# Side-chain replacements in a minibinder against C11orf68

The target is human UPF0696 protein C11orf68.

Target sequence: EDGFTAEHLAAEAMAADMDPWLVFDARTTPATELDAWLAKYPPSQVTRYGDPGSPNSEPVGWIAVYGQGYSPNSGDVQGLQAAWEALQTSGRPITPGTLRQLAITHHVLSGKWLMHLAPGFKLDHAWAGIARAVVEGQLQVAKVSPRAKEGGRQVICVYTDDFTDRLGVLEADSAIRAAGIKCLLTYKPDVYTYLGIYRANRWHLCPTLYESRFQLGGSARGSRVLDRANNVELT

Starting binder sequence: DPEEVEKLIEKLIELIERALERARRLAEEGRVDEAKWLLIKAIIIAYIYAELTGDPELVREVLREAVEILREIAEKTGDPKAEEALKLAEEALKSVE

A model of the two together, with the target as the first chain:
Amino acid sequence: EDGFTAEHLAAEAMAADMDPWLVFDARTTPATELDAWLAKYPPSQVTRYGDPGSPNSEPVGWIAVYGQGYSPNSGDVQGLQAAWEALQTSGRPITPGTLRQLAITHHVLSGKWLMHLAPGFKLDHAWAGIARAVVEGQLQVAKVSPRAKEGGRQVICVYTDDFTDRLGVLEADSAIRAAGIKCLLTYKPDVYTYLGIYRANRWHLCPTLYESRFQLGGSARGSRVLDRANNVELT
Amino acid sequence: DPEEVEKLIEKLIELIERALERARRLAEEGRVDEAKWLLIKAIIIAYIYAELTGDPELVREVLREAVEILREIAEKTGDPKAEEALKLAEEALKSVE
């Protein structure tokens, strides 16, 4: 629009990251407590700013589940940031290959499958399935946004540890589908987020690397996955 | 619109201040990974500010604060993750000075 849409999105994302999170951490909490926690904090009822009548009285930025084996993998983000600044002043072209190479060089390799769902039963059911898959070890970590006052779609993010490991990303897609998720999924590497690169960016980069569409009666994985960068089907 | 730009700038500064304050509190509580995460976010926002305004000084200021916080964590805890993060932050600060 006026050229500041990406900056506004980054600011809003940062605010959510900095507000408190509601976390079920399987590393310190018995799996038998998960169902009660899910019932107490359904994402369609947890409000962003602690509205009256919601289960939370304070702002909540994210609702998250950490798996038993979750180990944060931040990589060399500070080196990544410095190299990115140097690249921007160098006059060399900035392309998707450039971002991939920066991510590899600095070991900032995580990424996430995203799904957008309206508040209500479908969202809460999808989240519960994902949360169980994380606690059971099929997935590593996931988060879901709380209910916004305006009632827009909410997002579930399911993380993987290496966007360059295509098989690992596809295995995460399969685990999501095994949890009964049928909606469109898009995959975005975290390197774009760490560099503040969103859809409306001045380099015209596309942060979406893959799309996954549910396919009834298709492959064993239950989905068709498209590589957006090369416009080729992976499955 | 100059008024929208000014509002965005004020928001970016506020977010940086919140992130640094909370990172310091988390560091005092020994929550190294969470503090590091917030310092990374503050640095990201500082770069966005520099791009928007053309003024890189905030990046240097945020990196100096991050180095200070990481040094305190490393000294108090001896945590290898804090020592590594400190080294990387010092290198980043050196590269922009």

All structures and binding outcomes here are predicted by computation, not measured.

## Step 1: L15M and R18N

The variant with L15M and R18N, both in binder helix 1, is predicted to associate as poorly as the starting design. Neither is placed reliably on the target, so there are no contacts to compare. The starting design remains the reference, meaning the best design so far, on which each step builds.

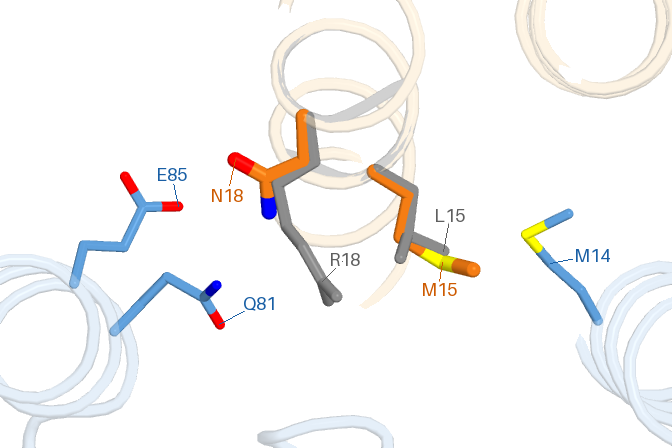
L15M and R18N near target M14, Q81 and E85, with the old binder overlaid on the new pose, old side chains gray, new ones orange and target residues blue. Throughout, dashed lines are the polar contacts of just the one model drawn; the text counts only contacts that most of the models share.

## Step 2: V5K

Put simply, V5K is predicted to make the binder stick far more tightly. The binder now takes a defined position, with K5 in helix 1 resting against target F4. The long hydrocarbon stem of lysine may reach this aromatic ring where valine cannot. V5K enters the reference.

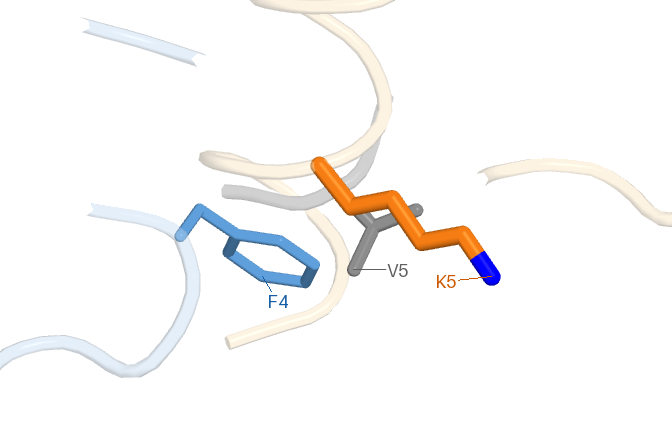
V5K beside target F4.

## Step 3: K7E, E17R, I43R and L52M

Together, K7E, E17R, I43R and L52M leave the predicted hold on the target far tighter. In helix 2, I43 only grazes target Q78, whereas R43 lies against target Q81, hydrogen-bonds to its side chain and backbone, and forms a salt bridge with target E85. A long, positive side chain seems to suit this polar, acidic patch.

Farther along helix 2, M52 keeps leucine's contact with target F4 and also reaches target E7. Binder positions 7 and 17, in helix 1, make no lasting contact before or after. Elsewhere, binder I44 gains packing with target M14, and the backbone of binder I40 bonds to target Q81. No replacement can be credited alone, and all four are carried forward.

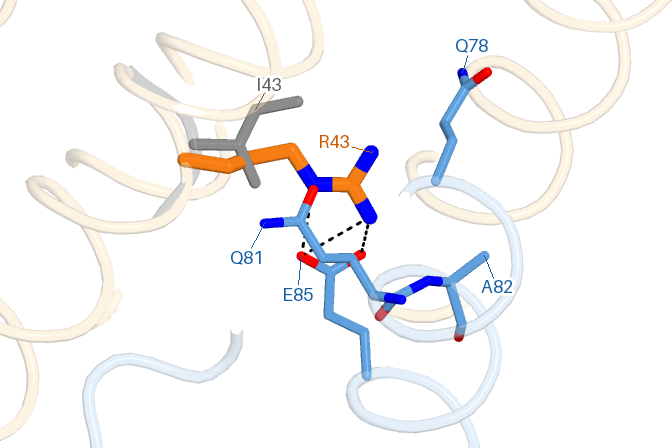
I43R with target Q78, Q81, A82 and E85, the old binder overlaid on the new pose.

## Step 4: L63M and A92L

With L63M and A92L, predicted binding weakens greatly. M63 in helix 3 packs against target E85, which leucine only brushes, and L92 in helix 4 adds E85 to alanine's contact with target A82. However, binder I40, R43 and Y47 each lose a hydrogen bond to target Q81. The added bulk may push the binder off this target helix. Neither replacement is kept.

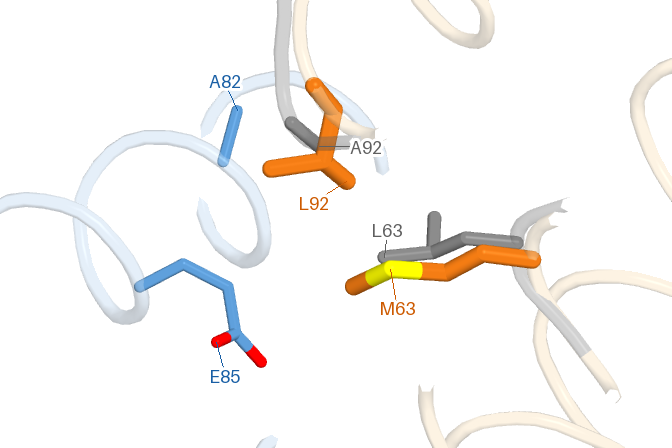
A92L and L63M with target A82 and E85.

## Step 5: L63M and A92R

Following L63M and A92R, the target is expected to be bound worse than by the reference. M63 only skims target E85, as leucine does, while R92 extends from target A82 to Q78. Binder A85 and L88 lose contacts with that glutamine, and R43 loses its bond to the backbone of target Q81. Arginine appears to gain its contact at its neighbors' expense, and the reference stands.

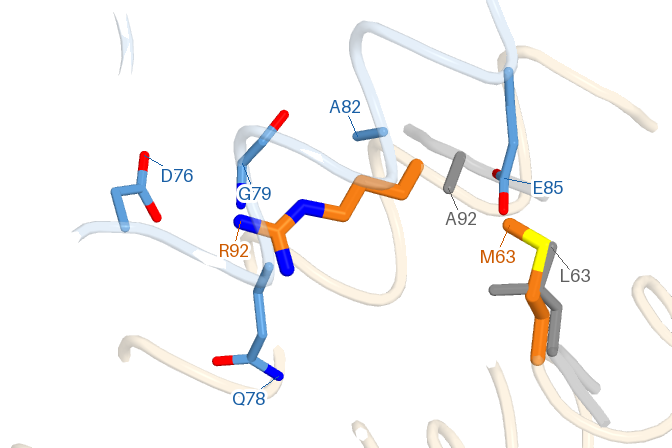
A92R and L63M with target Q78, A82 and E85.

## Step 6: R43T and A92Y

The variant with R43T and A92Y looks like a large setback in predicted binding. T43 still meets target Q81 but lacks arginine's hydrogen bonds and its salt bridge to target E85. Y92 keeps target A82 and adds packing and a hydrogen bond with Q81, while binder K41 loses its salt bridge to target D17. Lost charge at 43, added bulk at 92, or both could be responsible. The pair is dropped.

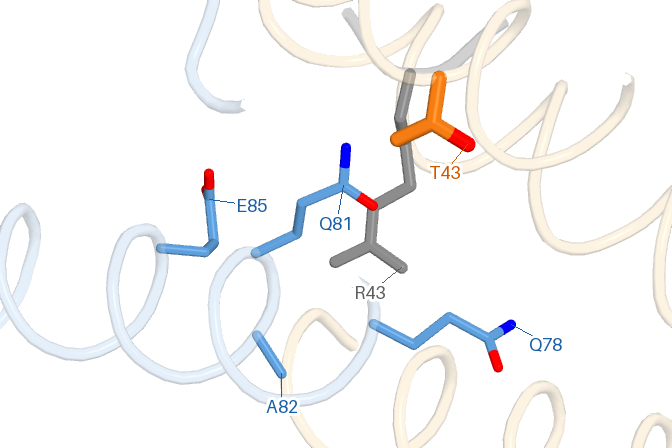
R43T with target Q78, Q81, A82 and E85.

## Step 7: L63M and V67I

The variant with L63M and V67I, both in helix 3, is predicted to associate slightly more readily than the reference. Flexible M63 turns a glancing contact with target E85 into packing, while position 67 has no stable contact either way. Binder V96 gains target T89, although R43 and Y47 lose their bonds to the backbone of target Q81. Both replacements enter the reference. Since M63 is tolerated here, position 92 is the likelier source of the losses in steps 4 and 5.

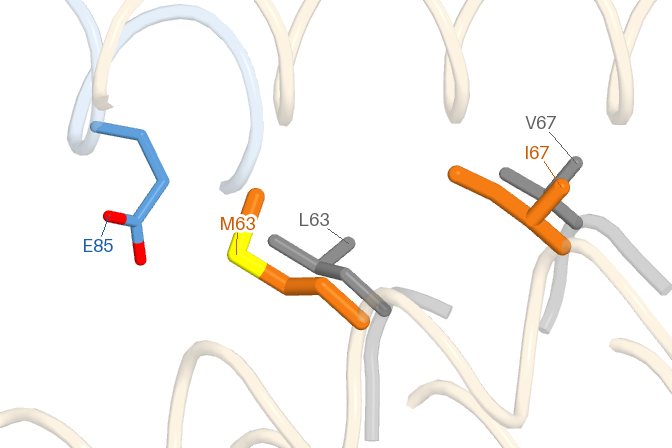
L63M and V67I with target E85.

## Step 8: V32L and I67V

In short, V32L and the reversal I67V are predicted to make the binder stick about as before. Neither position 32, in helix 2, nor position 67 engages the target with either side chain. Binder V96 loses target E85 and T89 at no evident cost, and the reference is unchanged.

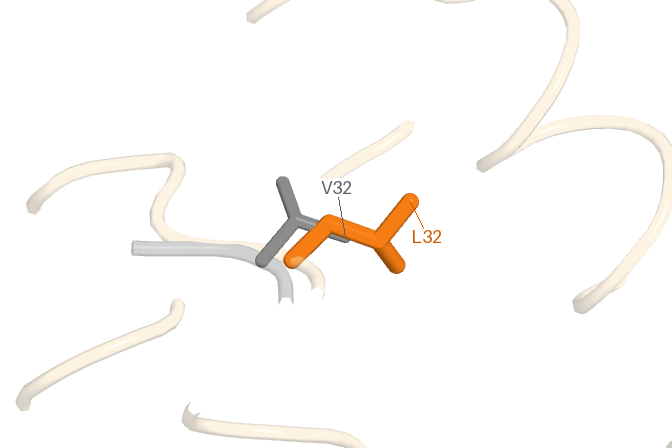
V32L, with no target residue close enough to draw.

## Step 9: A27I and I67V

A27I and I67V leave the modelled hold roughly as it was. Position 27, in helix 1, makes no lasting target contact as alanine or isoleucine, so the extra hydrophobic surface probably has nothing on the target to cover. The variant is not adopted.

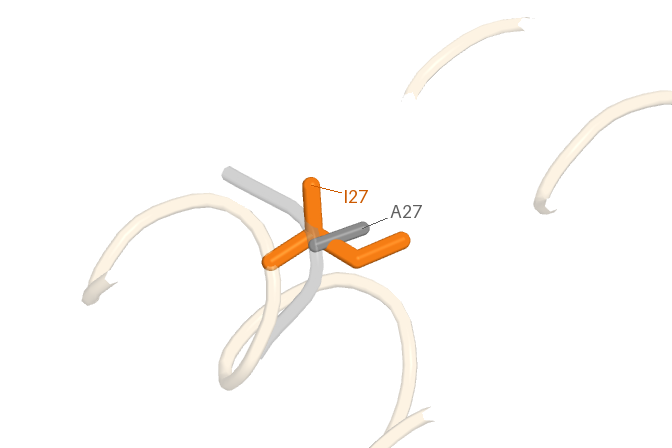
A27I, with no target residue in drawing range.

## Step 10: Y49L and I67V

With Y49L and I67V, predicted binding holds about steady. Position 49 belongs to helix 2, which supplies much of the interface, but neither tyrosine nor leucine there engages the target. The reference stays. The similar results of steps 8 to 10 suggest that I67 itself contributes little.

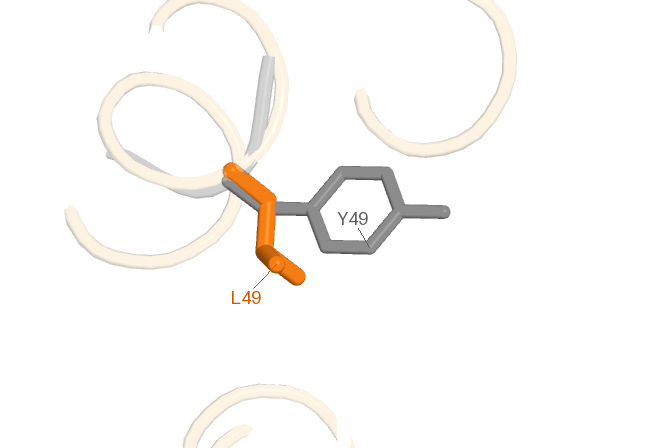
Y49L, with no target residue near enough to show.

## Step 11: R43K

Following R43K, the target is expected to be bound slightly better than by the reference. Lysine preserves the packing with target Q81 and the salt bridge with target E85, and also lies against E85. This lone replacement keeps the charge, so the gain may reflect a closer fit of the slimmer side chain. K43 is carried forward.

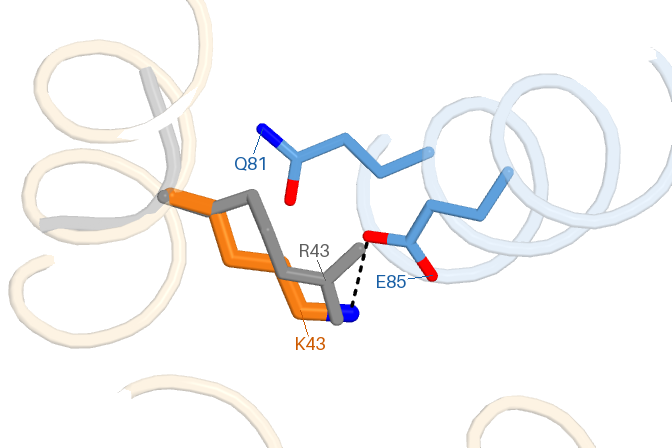
R43K with target Q81 and E85.

## Step 12: K43R, I67V and A92V

The variant with K43R, I67V and A92V looks like a large loss in predicted binding. V92 reaches target E85 as well as A82, but R43 has no salt bridge to E85 and binder M63 loses its packing there. The bond from binder I40 to target Q81 also goes. The reversals at 43 and 67 undo only slight gains, which suggests that even valine is too large at 92. The reference is retained.

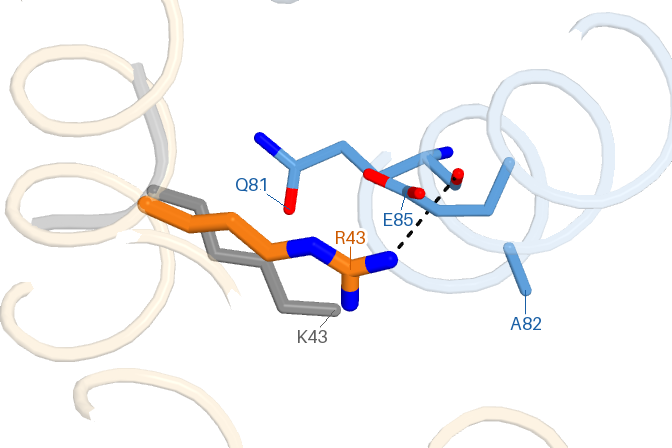
K43R with target Q81, A82 and E85.

## Step 13: K43R, I67V and A85R

The variant with K43R, I67V and A85R is predicted to associate less readily than the reference. Binder R85, in helix 4, keeps alanine's backbone hydrogen bond to target Q78 and adds packing there. R43 retains the salt bridge to target E85 but not lysine's packing against it. The contacts do not clearly explain the decline, to which the reversals may contribute. Nothing is carried forward.

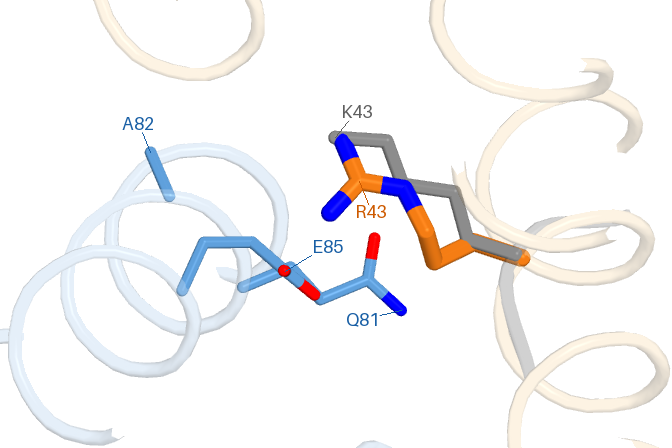
K43R beside target Q81, A82 and E85.

## Step 14: K43R, I67V and A89I

Put simply, K43R, I67V and A89I are predicted to make the binder stick less tightly. A89 in helix 4 lightly touches target Q78, whereas I89 makes no stable contact. Binder A85 loses its bond to Q78, binder L88 loses target A82, and R43 hydrogen-bonds to target Q81 but lacks the salt bridge. The branched isoleucine may disturb the seating of helix 4. The reference stands.

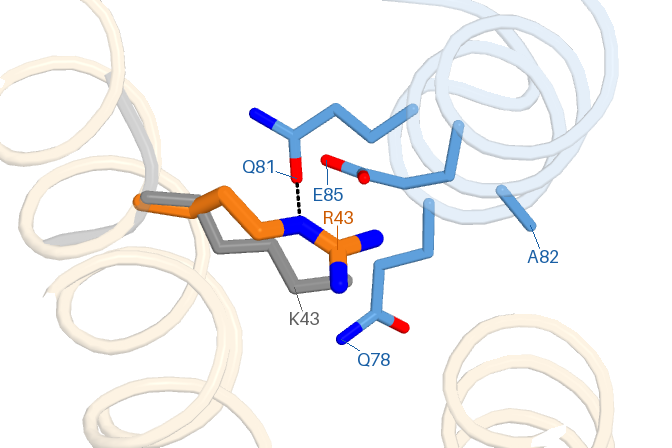
K43R with target Q78, Q81, A82 and E85.

## Step 15: K43R, I67V and L70Q

K43R, I67V and L70Q leave the predicted hold looser. R43 keeps the salt bridge, but Q70 in helix 3 gives up leucine's faint contact with target Q78. Farther away, binder E51 loses packing with target N201 and R202, and binder M52 with target F4. A polar residue at 70 might unsettle the helical bundle, though its effect is not isolated. The variant is set aside.

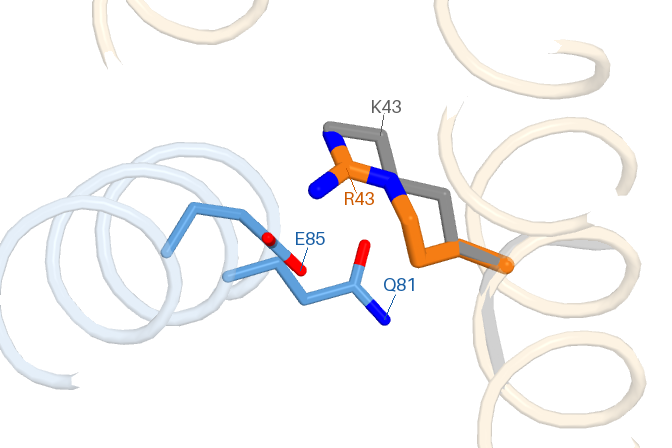
K43R with target Q81 and E85.

## Step 16: K43R, I67V and A85K

With K43R, I67V and A85K, predicted binding weakens. Like arginine in step 13, binder K85 keeps the backbone bond to target Q78 and adds packing. R43 retains the salt bridge, while binder E51 shifts its packing from target N201 and R202 to W203. A long, positive side chain at 85 apparently fails to offset the reversals, and the reference is unchanged.

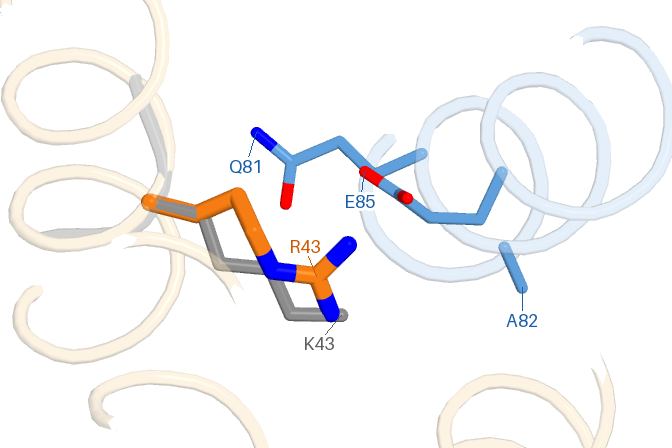
K43R near target Q81, A82 and E85.

## The resulting design

The best design is the reference from step 11, which is predicted to bind far better than the start, with a confidently modelled interface. It carries V5K, K7E, E17R, I43K, L52M, L63M and V67I.

Final binder sequence: DPEEKEELIEKLIELIRRALERARRLAEEGRVDEAKWLLIKAKIIAYIYAEMTGDPELVREVMREAIEILREIAEKTGDPKAEEALKLAEEALKSVE

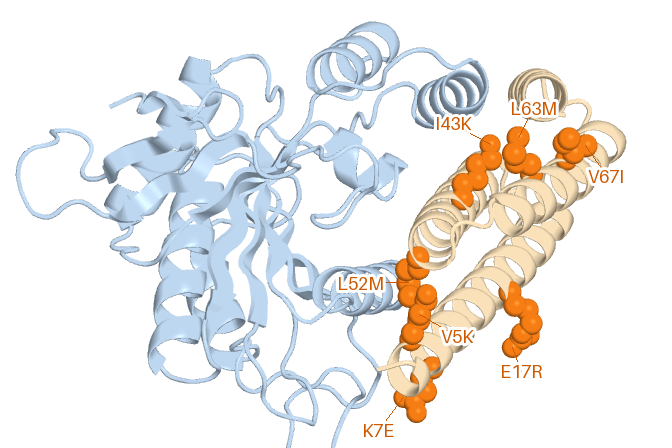
The whole final complex, with the target pale blue, the binder pale orange and side chains that differ from the start as orange spheres.

## What the target wants from a binder

The predictions favor lysine at binder position 5, against target F4, and a positive side chain at 43, against target Q81 and E85, with lysine slightly ahead of arginine. Only these positions are tested by single replacements. Methionine fits at 52, beside target F4 and E7, and at 63, beside E85.

In the modelled interface, hydrophobic binder residues L8, L15, L38, I44, I45 and I48 cover target F4, A11, M14, A15, M18, Y194 and Y198, while binder Y47 lies against target W84 and L195. Complementary charges pair binder K11, R18, K41 and E51 with target E12, D19, D17 and R202, respectively.

Where helix 4 meets target Q78 and A82, the predictions favor keeping alanine, most clearly at 92 and more tentatively at 85 and 89. Every variant that enlarges these residues fares worse, although each carries other replacements too. Removing the charge at 43 or making 70 polar also appears best avoided, and replacements at 27, 32 and 49 offer no evident gain. An added contact seems to be worth little when it displaces those of its neighbors.